User: This minibinder is designed against a TED_complement domain-containing protein from Platyhelminthes, possibly just one domain of it.

Target: MGALSNLLYAMGNLEFSDSQRQASLALEYLCRTYPLVDEVVSESMGPVLHEEFIKNPDSHYLQMTPLQADILVSNKVNYTGGGWFTCFHQ

Starting design: SKLIKLEIEIIKSLIKVFIAHVKELPNDDDPEKKKRMLENWKNILNDYIEFIDFVIKKGKFVKLAKKVKKELKKLLKKVKKELKKVEKELQ

Modelled complex:
């Protein structure tokens, strides 16, 4: 499972709010720094959640709905996983 | 390649998340659940270290990769320590 998928999972893990906070801050930084990450994250979580968390990355997770959390914990992001598997087989 | 460097940077960002998660571990209270979570984290950290070792071996991004590996090993040590504690609780 790729590291980006684990970040999304952590942001949606309602049991661990400090972990959610760190995941939200990390994802916001990555989205702003890497357009590829921003595109993948936006497609995975949908435009509404994406806009909400980007506006308030240090606070939105406190208001996250169970539906939003489920989207994050069940994400199918694996673009980086495929890349590093290829590196291993060479 | 750009994807290799990106994966290293994402792993680096994820370290802070795992540190926060270890500090939040529930004490109360389902030690079987805590054990499963710690085992999963151990497996994930070992996979990332393996990937980072491969990157170092290829000579790409060695300075960044070594820094990230050091932090991953430190965190793995913490996870293994917590796993031993939980395993004793379950005896």
């Amino acid at each position: 499972m790729g590291a980006l998928s684990n970040l999304l999972y952590a942001m949606g893990n309602l049991e661990f709010s400090d972990s959610q906070r760190q995941a939200s801050l990390a994802l916001e930084y990555l989205c702003r720094t890497y357009p590829l990450v921003d595109e993948v994250v936006s497609e995975s979580m949908g435009p509404v959640l994406h806009e909400e968390f980007i506006k308030n990355p240090d606070s939105h997770y406190l208001q996250m709905t169970p539906l939003q959390a489920d989207i994050l914990v069940s994400n199918k992001v694996n673009y980086t996983g495929g890349g590093w598997f290829t590196c291993f087989h060479q | 390649s750009k994807l290799i460097k990106l994966e290293i940077e994402i792993i680096k960002s994820l370290i802070k998340v795992f540190i926060a998660h270890v500090k939040e571990l529930p004490n109360d209270d389902d030690p079987e659940k805590k054990k499963r979570m710690l085992e999963n984290w151990k497996n994930i950290l070992n996979d990332y270290i393996e990937f980072i070792d491969f990157v170092i071996k290829k000579g790409k991004f060695v300075k960044l990769a070594k820094k990230v590996k050091k932090e991953l090993k430190k965190l793995l040590k913490k996870v293994k320590k917590e796993l031993k504690k939980v395993e004793k609780e379950l005896q």

How does it sit?

Model: Every structure and binding outcome here comes from prediction, not measurement. The binder's first helix lays I10, L14 and V17 along a largely nonpolar target surface that includes A3, L7, A23 and L30. Further along, its H21 and E24 meet the target around F16 and S19. From the second helix, K33 pairs with target E15, Y48 hydrogen-bonds to target N6, and F54 rests on target F88.

User: Take E7Q, E24D and F54L. Binder E7 hydrogen-bonds to target T80, E24 to the backbone of target S17, D18 and S19, and F54 touches target F88. Does this bind more tightly or more loosely?

Model: More loosely, by prediction, so the start remains the parent, the design that mutations build on. Q7 lies against target W84, L54 loses steady contact, and D24 loses the backbone bonds. Aspartate may be too short to reach, though all three mutations could contribute.

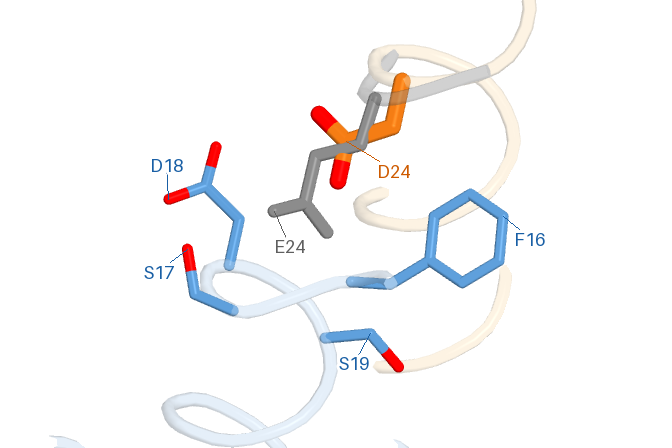
E24D beside target F16, S17, D18 and S19, with the old side chain gray, the new one orange and target residues blue. In every panel, a dashed line is a polar contact in that particular model; a bond that most other predictions lack is treated as absent in the text.

User: Binder H21 lies against target F16 and S19. Does H21V hold on as well?

Model: No, its predicted hold is far weaker. V21 leaves F16 and only grazes S19, so valine probably lacks the reach.

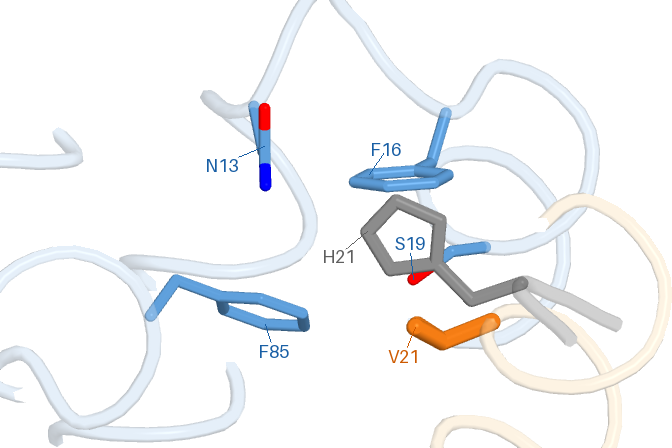
H21V with target N13, F16 and S19.

User: Could K33D with F54V cost some grip? They replace the partners of target E15 and F88.

Model: Yes, the predicted grip loosens. V54 still touches F88, but D33 has no steady contact. Losing the salt bridge to E15 is a plausible cause, although it isn't isolated.

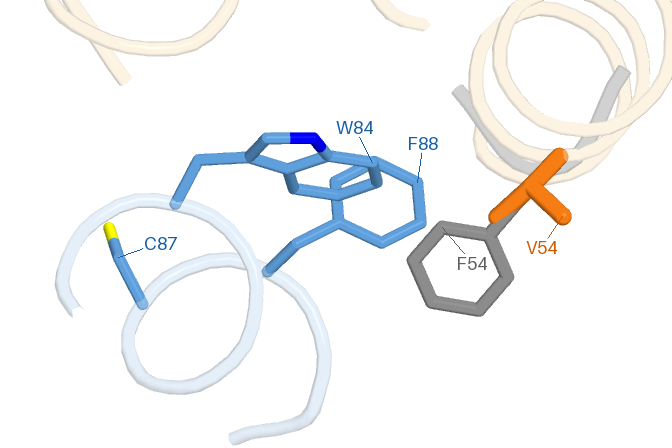
F54V with target W84, C87 and F88.

User: Next come S13I, H21F and K33R. Binder S13 grazes target A26 and L30, H21 meets target F16 and S19, and K33 pairs with target E15. Tighter or looser?

Model: Far looser in the prediction. I13 settles against target A26, Y29 and L30, but F21 loses S19, and R33 touches E15 without a salt bridge. Those losses may outweigh the added packing.

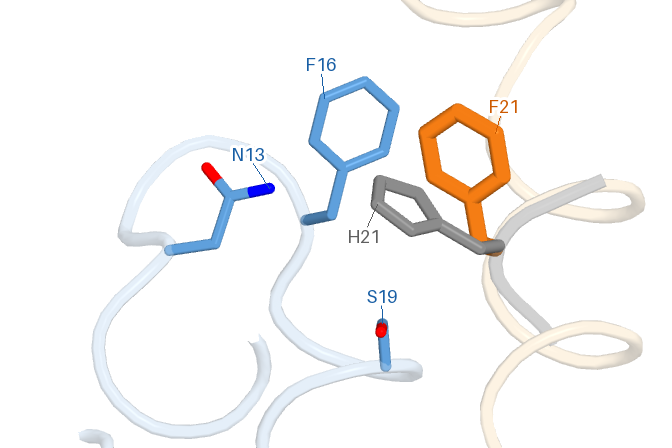
H21F with target N13, F16 and S19.

User: E24A and K33E replace the residues bonding to the target's S17–S19 backbone and E15. Does the binder hold on as well?

Model: No, it is predicted to hold less well. A24 keeps only target F16, E33 makes no steady contact, and binder F51 leaves target W84. Alanine's side chain cannot hydrogen-bond and glutamate should repel E15, so either could be responsible.

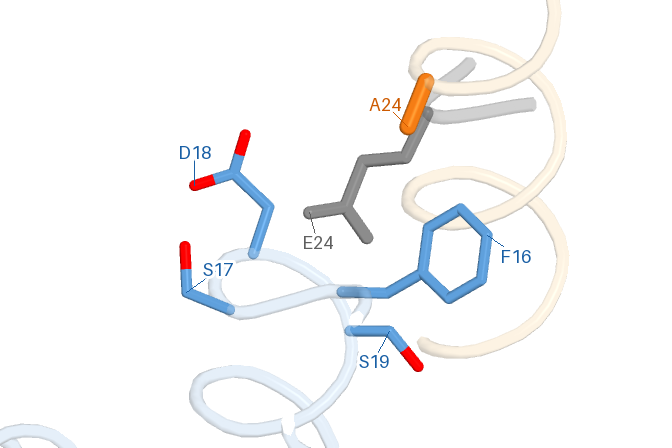
E24A with target F16, S17, D18 and S19.

User: Could H21Q, K33H and E50S weaken the grip? The old residues touch target F16 and S19, E15, and F88, respectively.

Model: No, the predicted grip stays about the same, and the parent stands. Q21 keeps both neighbors and hydrogen-bonds to S19, H33 hydrogen-bonds to E15, and binder W41 gains target F16. These may offset losing the salt bridge and position 50's contact.

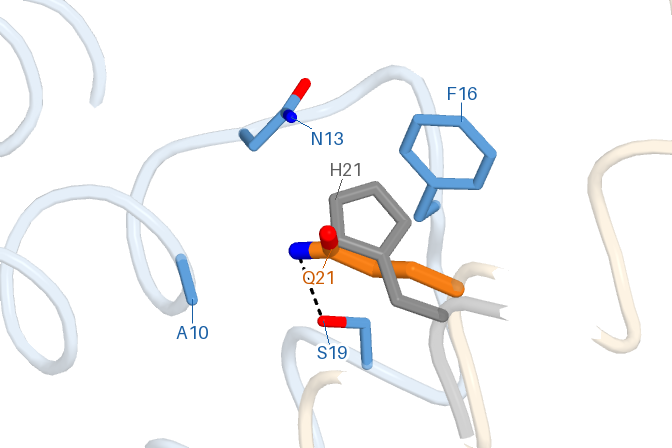
H21Q with target A10, N13, F16 and S19.

User: What about I4V, I10F and V55A? Binder I10 sits against target A3, L4 and L30, while I4 and V55 have no steady contact. Tighter or looser?

Model: Tighter, by prediction, and this design becomes the parent with all three mutations. F10 keeps those neighbors and adds target V37 and Y79, while binder L6 gives up V37. V4 and A55 stay off the target. The larger ring probably fills this hydrophobic patch better, though it is not tried alone.

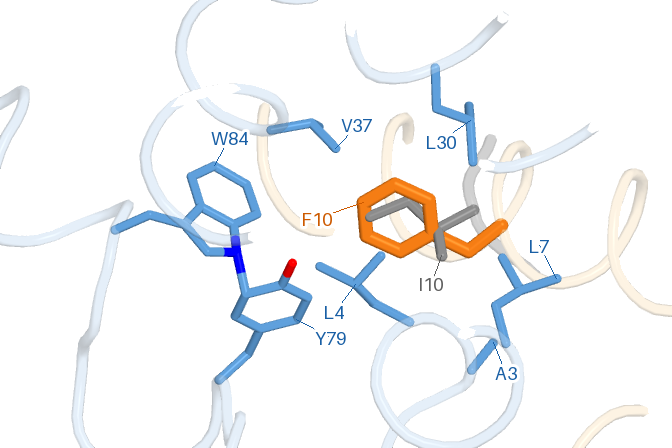
I10F among target A3, L4, L30, V37 and Y79.

User: Binder V17 nestles against target Q22 and A23. Does V17I hold on as well?

Model: No, predicted binding is far weaker, and the binder has no reliable placement. The site may be too snug for even one extra carbon.

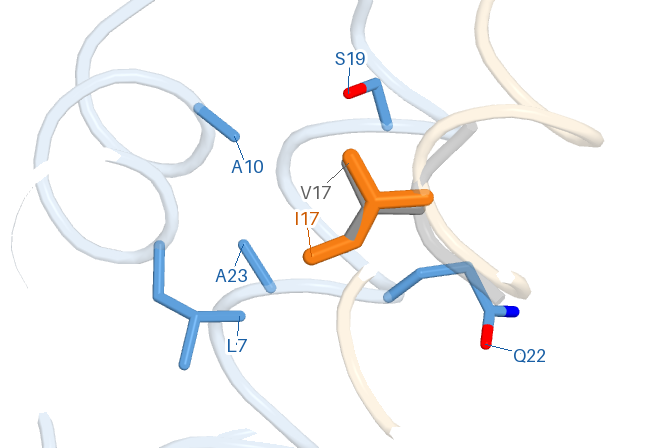
V17I with target L7, S19, Q22 and A23.

User: Could S13Y, V17T and I44Q cost grip? Binder S13 brushes target L7, A26 and L30, V17 meets target Q22 and A23, and I44 grazes target N6.

Model: Yes, the predicted grip loosens greatly, and the binder shifts. Y13 meets target A26 and Y29, T17 adds target L7 and S19, and Q44 still grazes N6. Despite new hydrogen bonds from binder E9, F10 loses target Y79 and L14 loses target L7. Tyrosine's bulk or threonine's polarity may unsettle the helix's fit.

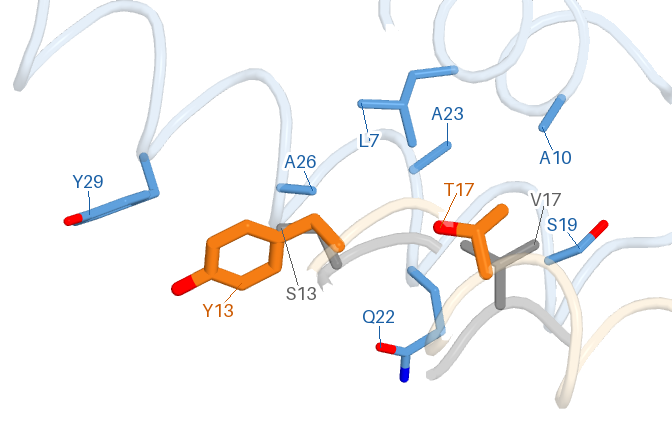
V17T and S13Y with target L7, Q22, A23, A26 and Y29.

User: F10H and E24Y change the ring in the patch around target L4 and L30, and the glutamate bonding to the target's S17–S19 backbone. Tighter or looser?

Model: Far looser, as modelled, with no dependable pose from which to read contacts. Histidine may be too polar for that patch, and tyrosine probably cannot reproduce the carboxylate's bonds.

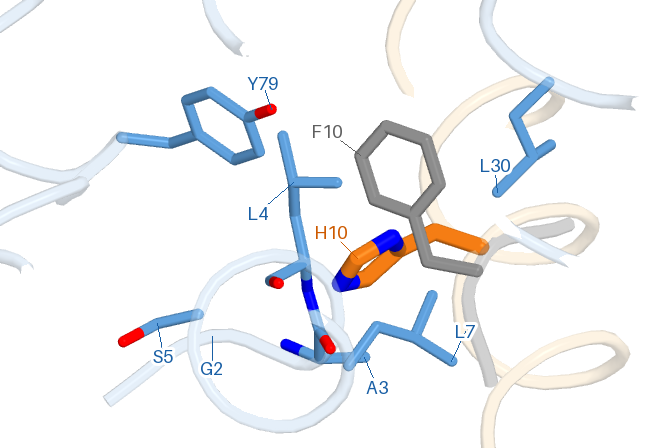
F10H laid onto the parent's pose, with target A3, L4, L30 and Y79.

User: Binder E9 now only skims target Y34, and I11 skims target A3. With E9Y and I11M, does it hold on as well?

Model: No, the predicted hold weakens. Both new residues skim the same neighbors, so the contacts don't explain it.

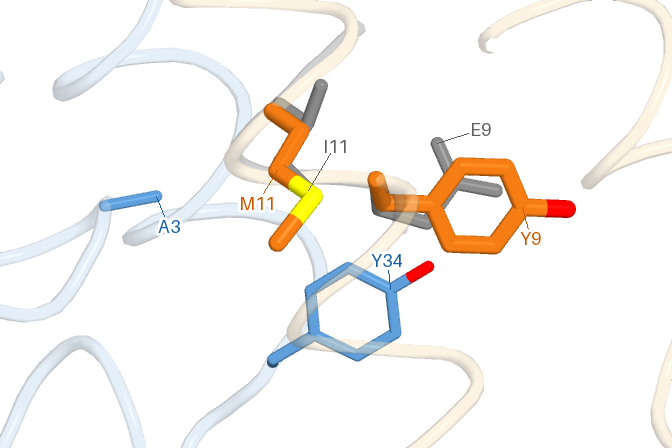
E9Y and I11M with target A3 and Y34.

User: Could H21L with I44T cost grip? Binder H21 touches target F16 and S19, and I44 grazes target N6.

Model: No, the predicted grip tightens, and both mutations enter the parent. L21 keeps both neighbors, T44 still grazes N6, and binder K16 gains target Q22. Leucine may offer a nonpolar surface that spans F16 and S19, as valine and phenylalanine do not, but T44 could share the credit.

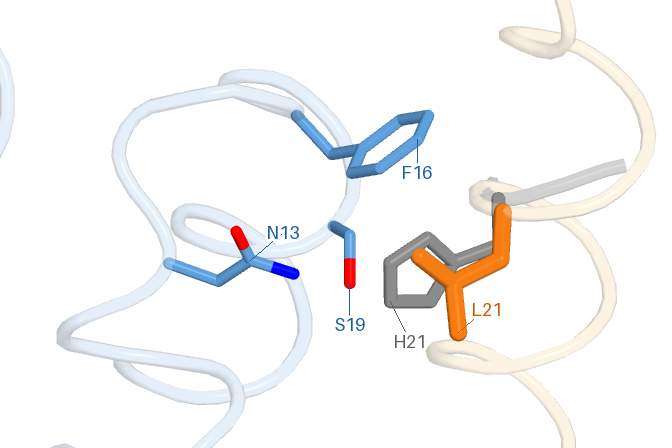
H21L with target N13, F16 and S19.

User: V17F changes the valine against target Q22 and A23. Tighter or looser?

Model: Far looser in the prediction, with no convincing placement. As with isoleucine, a larger side chain probably finds no room.

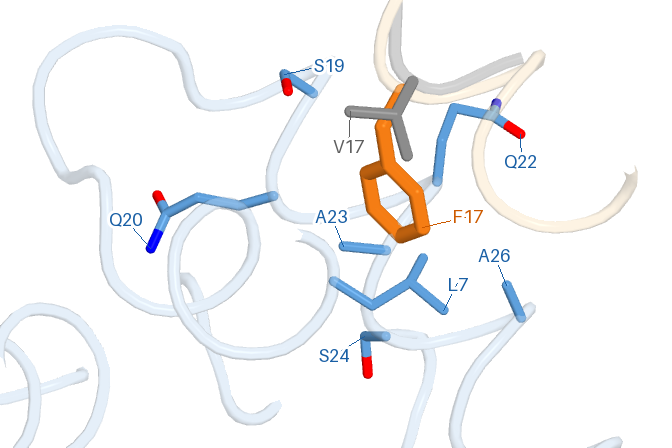
V17F laid onto the parent's pose, with target L7, Q22, A23 and A26.

User: Binder L25, in a loop, brushes target F16, and E50 now brushes target W84. With L25V and E50M, does it hold on as well?

Model: Yes, about as well by prediction, so the parent stays. V25 still brushes F16, M50 has no steady contact, and binder D28 comes near the like-charged target E15. Both mutated positions seem peripheral.

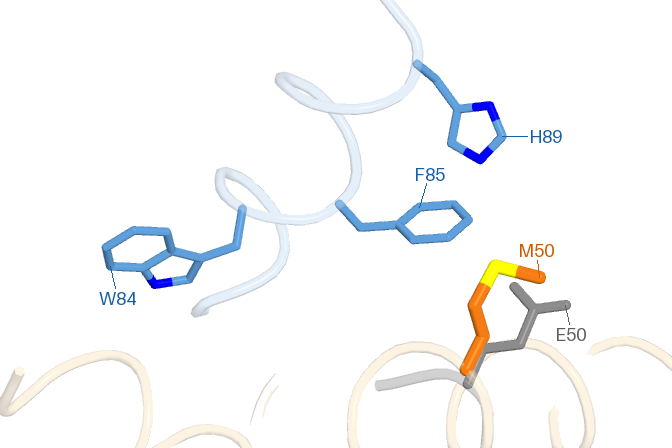
E50M with target W84, F85 and H89.

User: Could K16E, E24L and F54V cost grip? Binder K16 touches target Q22, E24 bonds to the target's S17–S19 backbone, and F54 now rests on target W84 and F88.

Model: Yes, the predicted grip loosens sharply, and the pose becomes uncertain. Leucine cannot make E24's hydrogen bonds, a likely factor, although the other mutations may matter too.

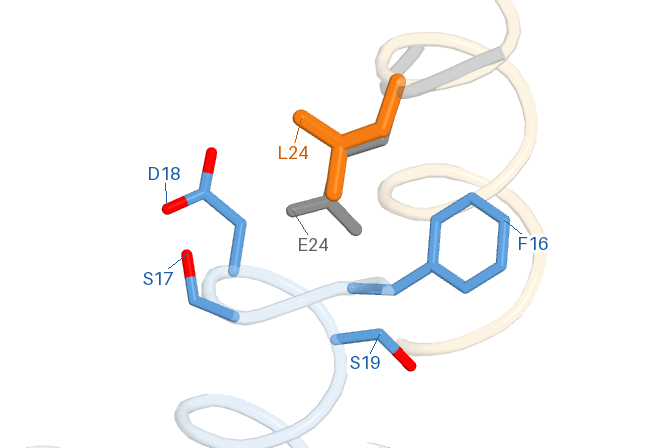
E24L laid onto the parent's pose, with target F16, S17, D18 and S19.

User: F54W alone enlarges the ring on target W84 and F88. Tighter or looser?

Model: Neither; predicted binding is about the same, and the parent is kept. W54 has no steady target contact, which suggests this packing contributes little.

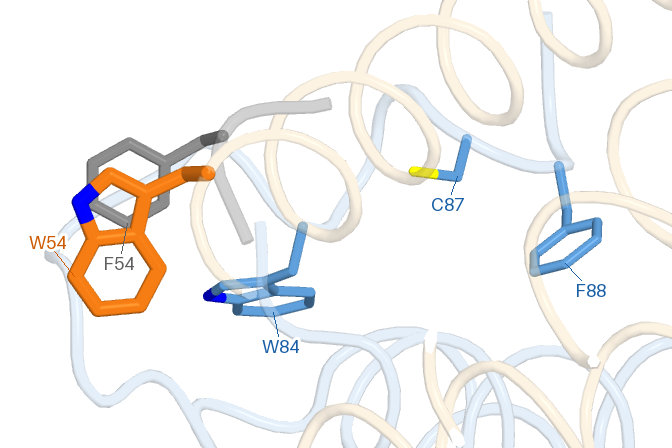
F54W with target W84, C87 and F88.

User: Binder E7 now grazes target G2 and A3, and T44 grazes target N6. With E7L and T44I, does it hold on as well?

Model: No, the predicted hold is far weaker. L7 brushes target F88, and I44 still grazes N6. Binder F10 trades target Y79 for L7 and F85, binder L3 gains target W84, and K16 loses target Q22. This rearranged packing may be responsible, but neither mutation is isolated.

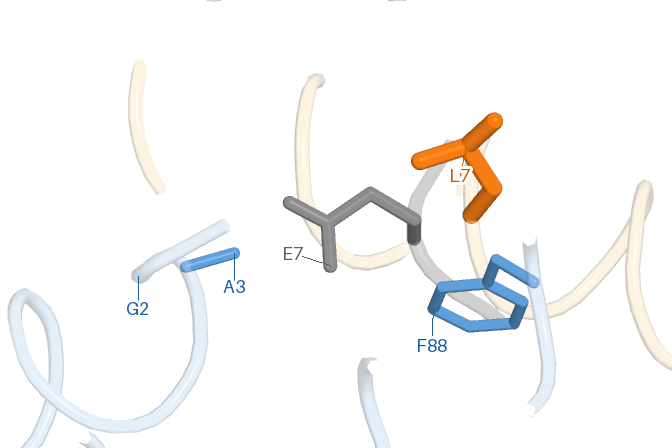
E7L with target G2, A3 and F88.

User: Binder L14 lies against target A3, N6 and L7. Could L14M cost grip?

Model: No, the predicted grip tightens, and M14 is carried forward. It keeps N6 and L7 but leaves A3. Flexible, unbranched methionine may fit more comfortably, though the contacts alone don't explain the gain.

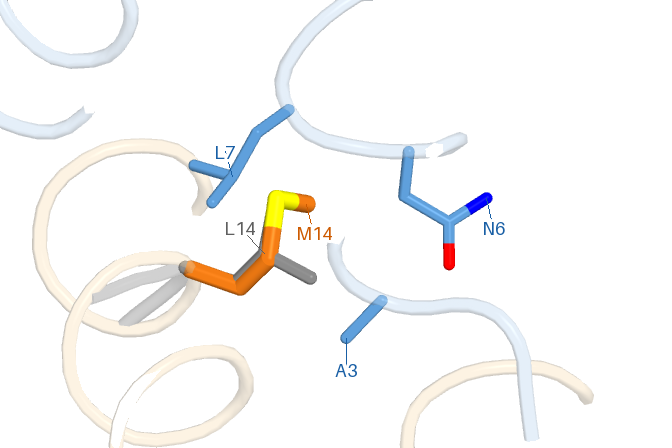
L14M with target A3, N6 and L7.

User: Which design is best overall?

Model: That last one, carrying I4V, I10F, L14M, H21L, I44T and V55A. It is predicted to bind far better than the start, with a confidently modelled interface.

Final design: SKLVKLEIEFIKSMIKVFIALVKELPNDDDPEKKKRMLENWKNTLNDYIEFIDFAIKKGKFVKLAKKVKKELKKLLKKVKKELKKVEKELQ

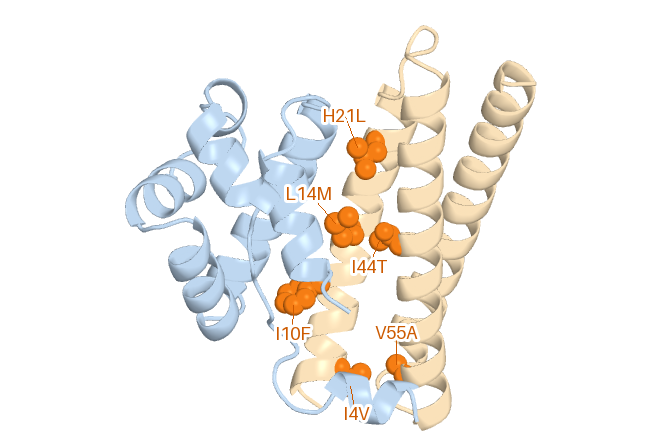
The final complex, with the target pale blue, the binder pale orange and side chains that differ from the start as orange spheres.

User: What does this target want from a binder?

Model: The predictions favor a closely fitted, largely hydrophobic face on the first helix. That means phenylalanine at binder position 10 for the patch around target L4, L30 and Y79, methionine at 14 against target N6 and L7, and valine at 17 against target Q22 and A23. Position 21 seems to need a side chain reaching both target F16 and S19, with leucine in the best design and glutamine tolerated.

They also favor keeping E24 bonded to the target's S17–S19 backbone, despite the like charge of target D18, and a lysine, or perhaps histidine, at 33 for target E15. Binder Y48 retains its hydrogen bond to target N6 but is never varied, and positions 50 and 54 look more forgiving.

The clearest things to avoid are anything larger than valine at 17 and valine at 21. Replacing E24, an acid at 33, bulk at 13, histidine at 10 and leucine at 7 also accompany weaker predicted binding, though only alongside other mutations.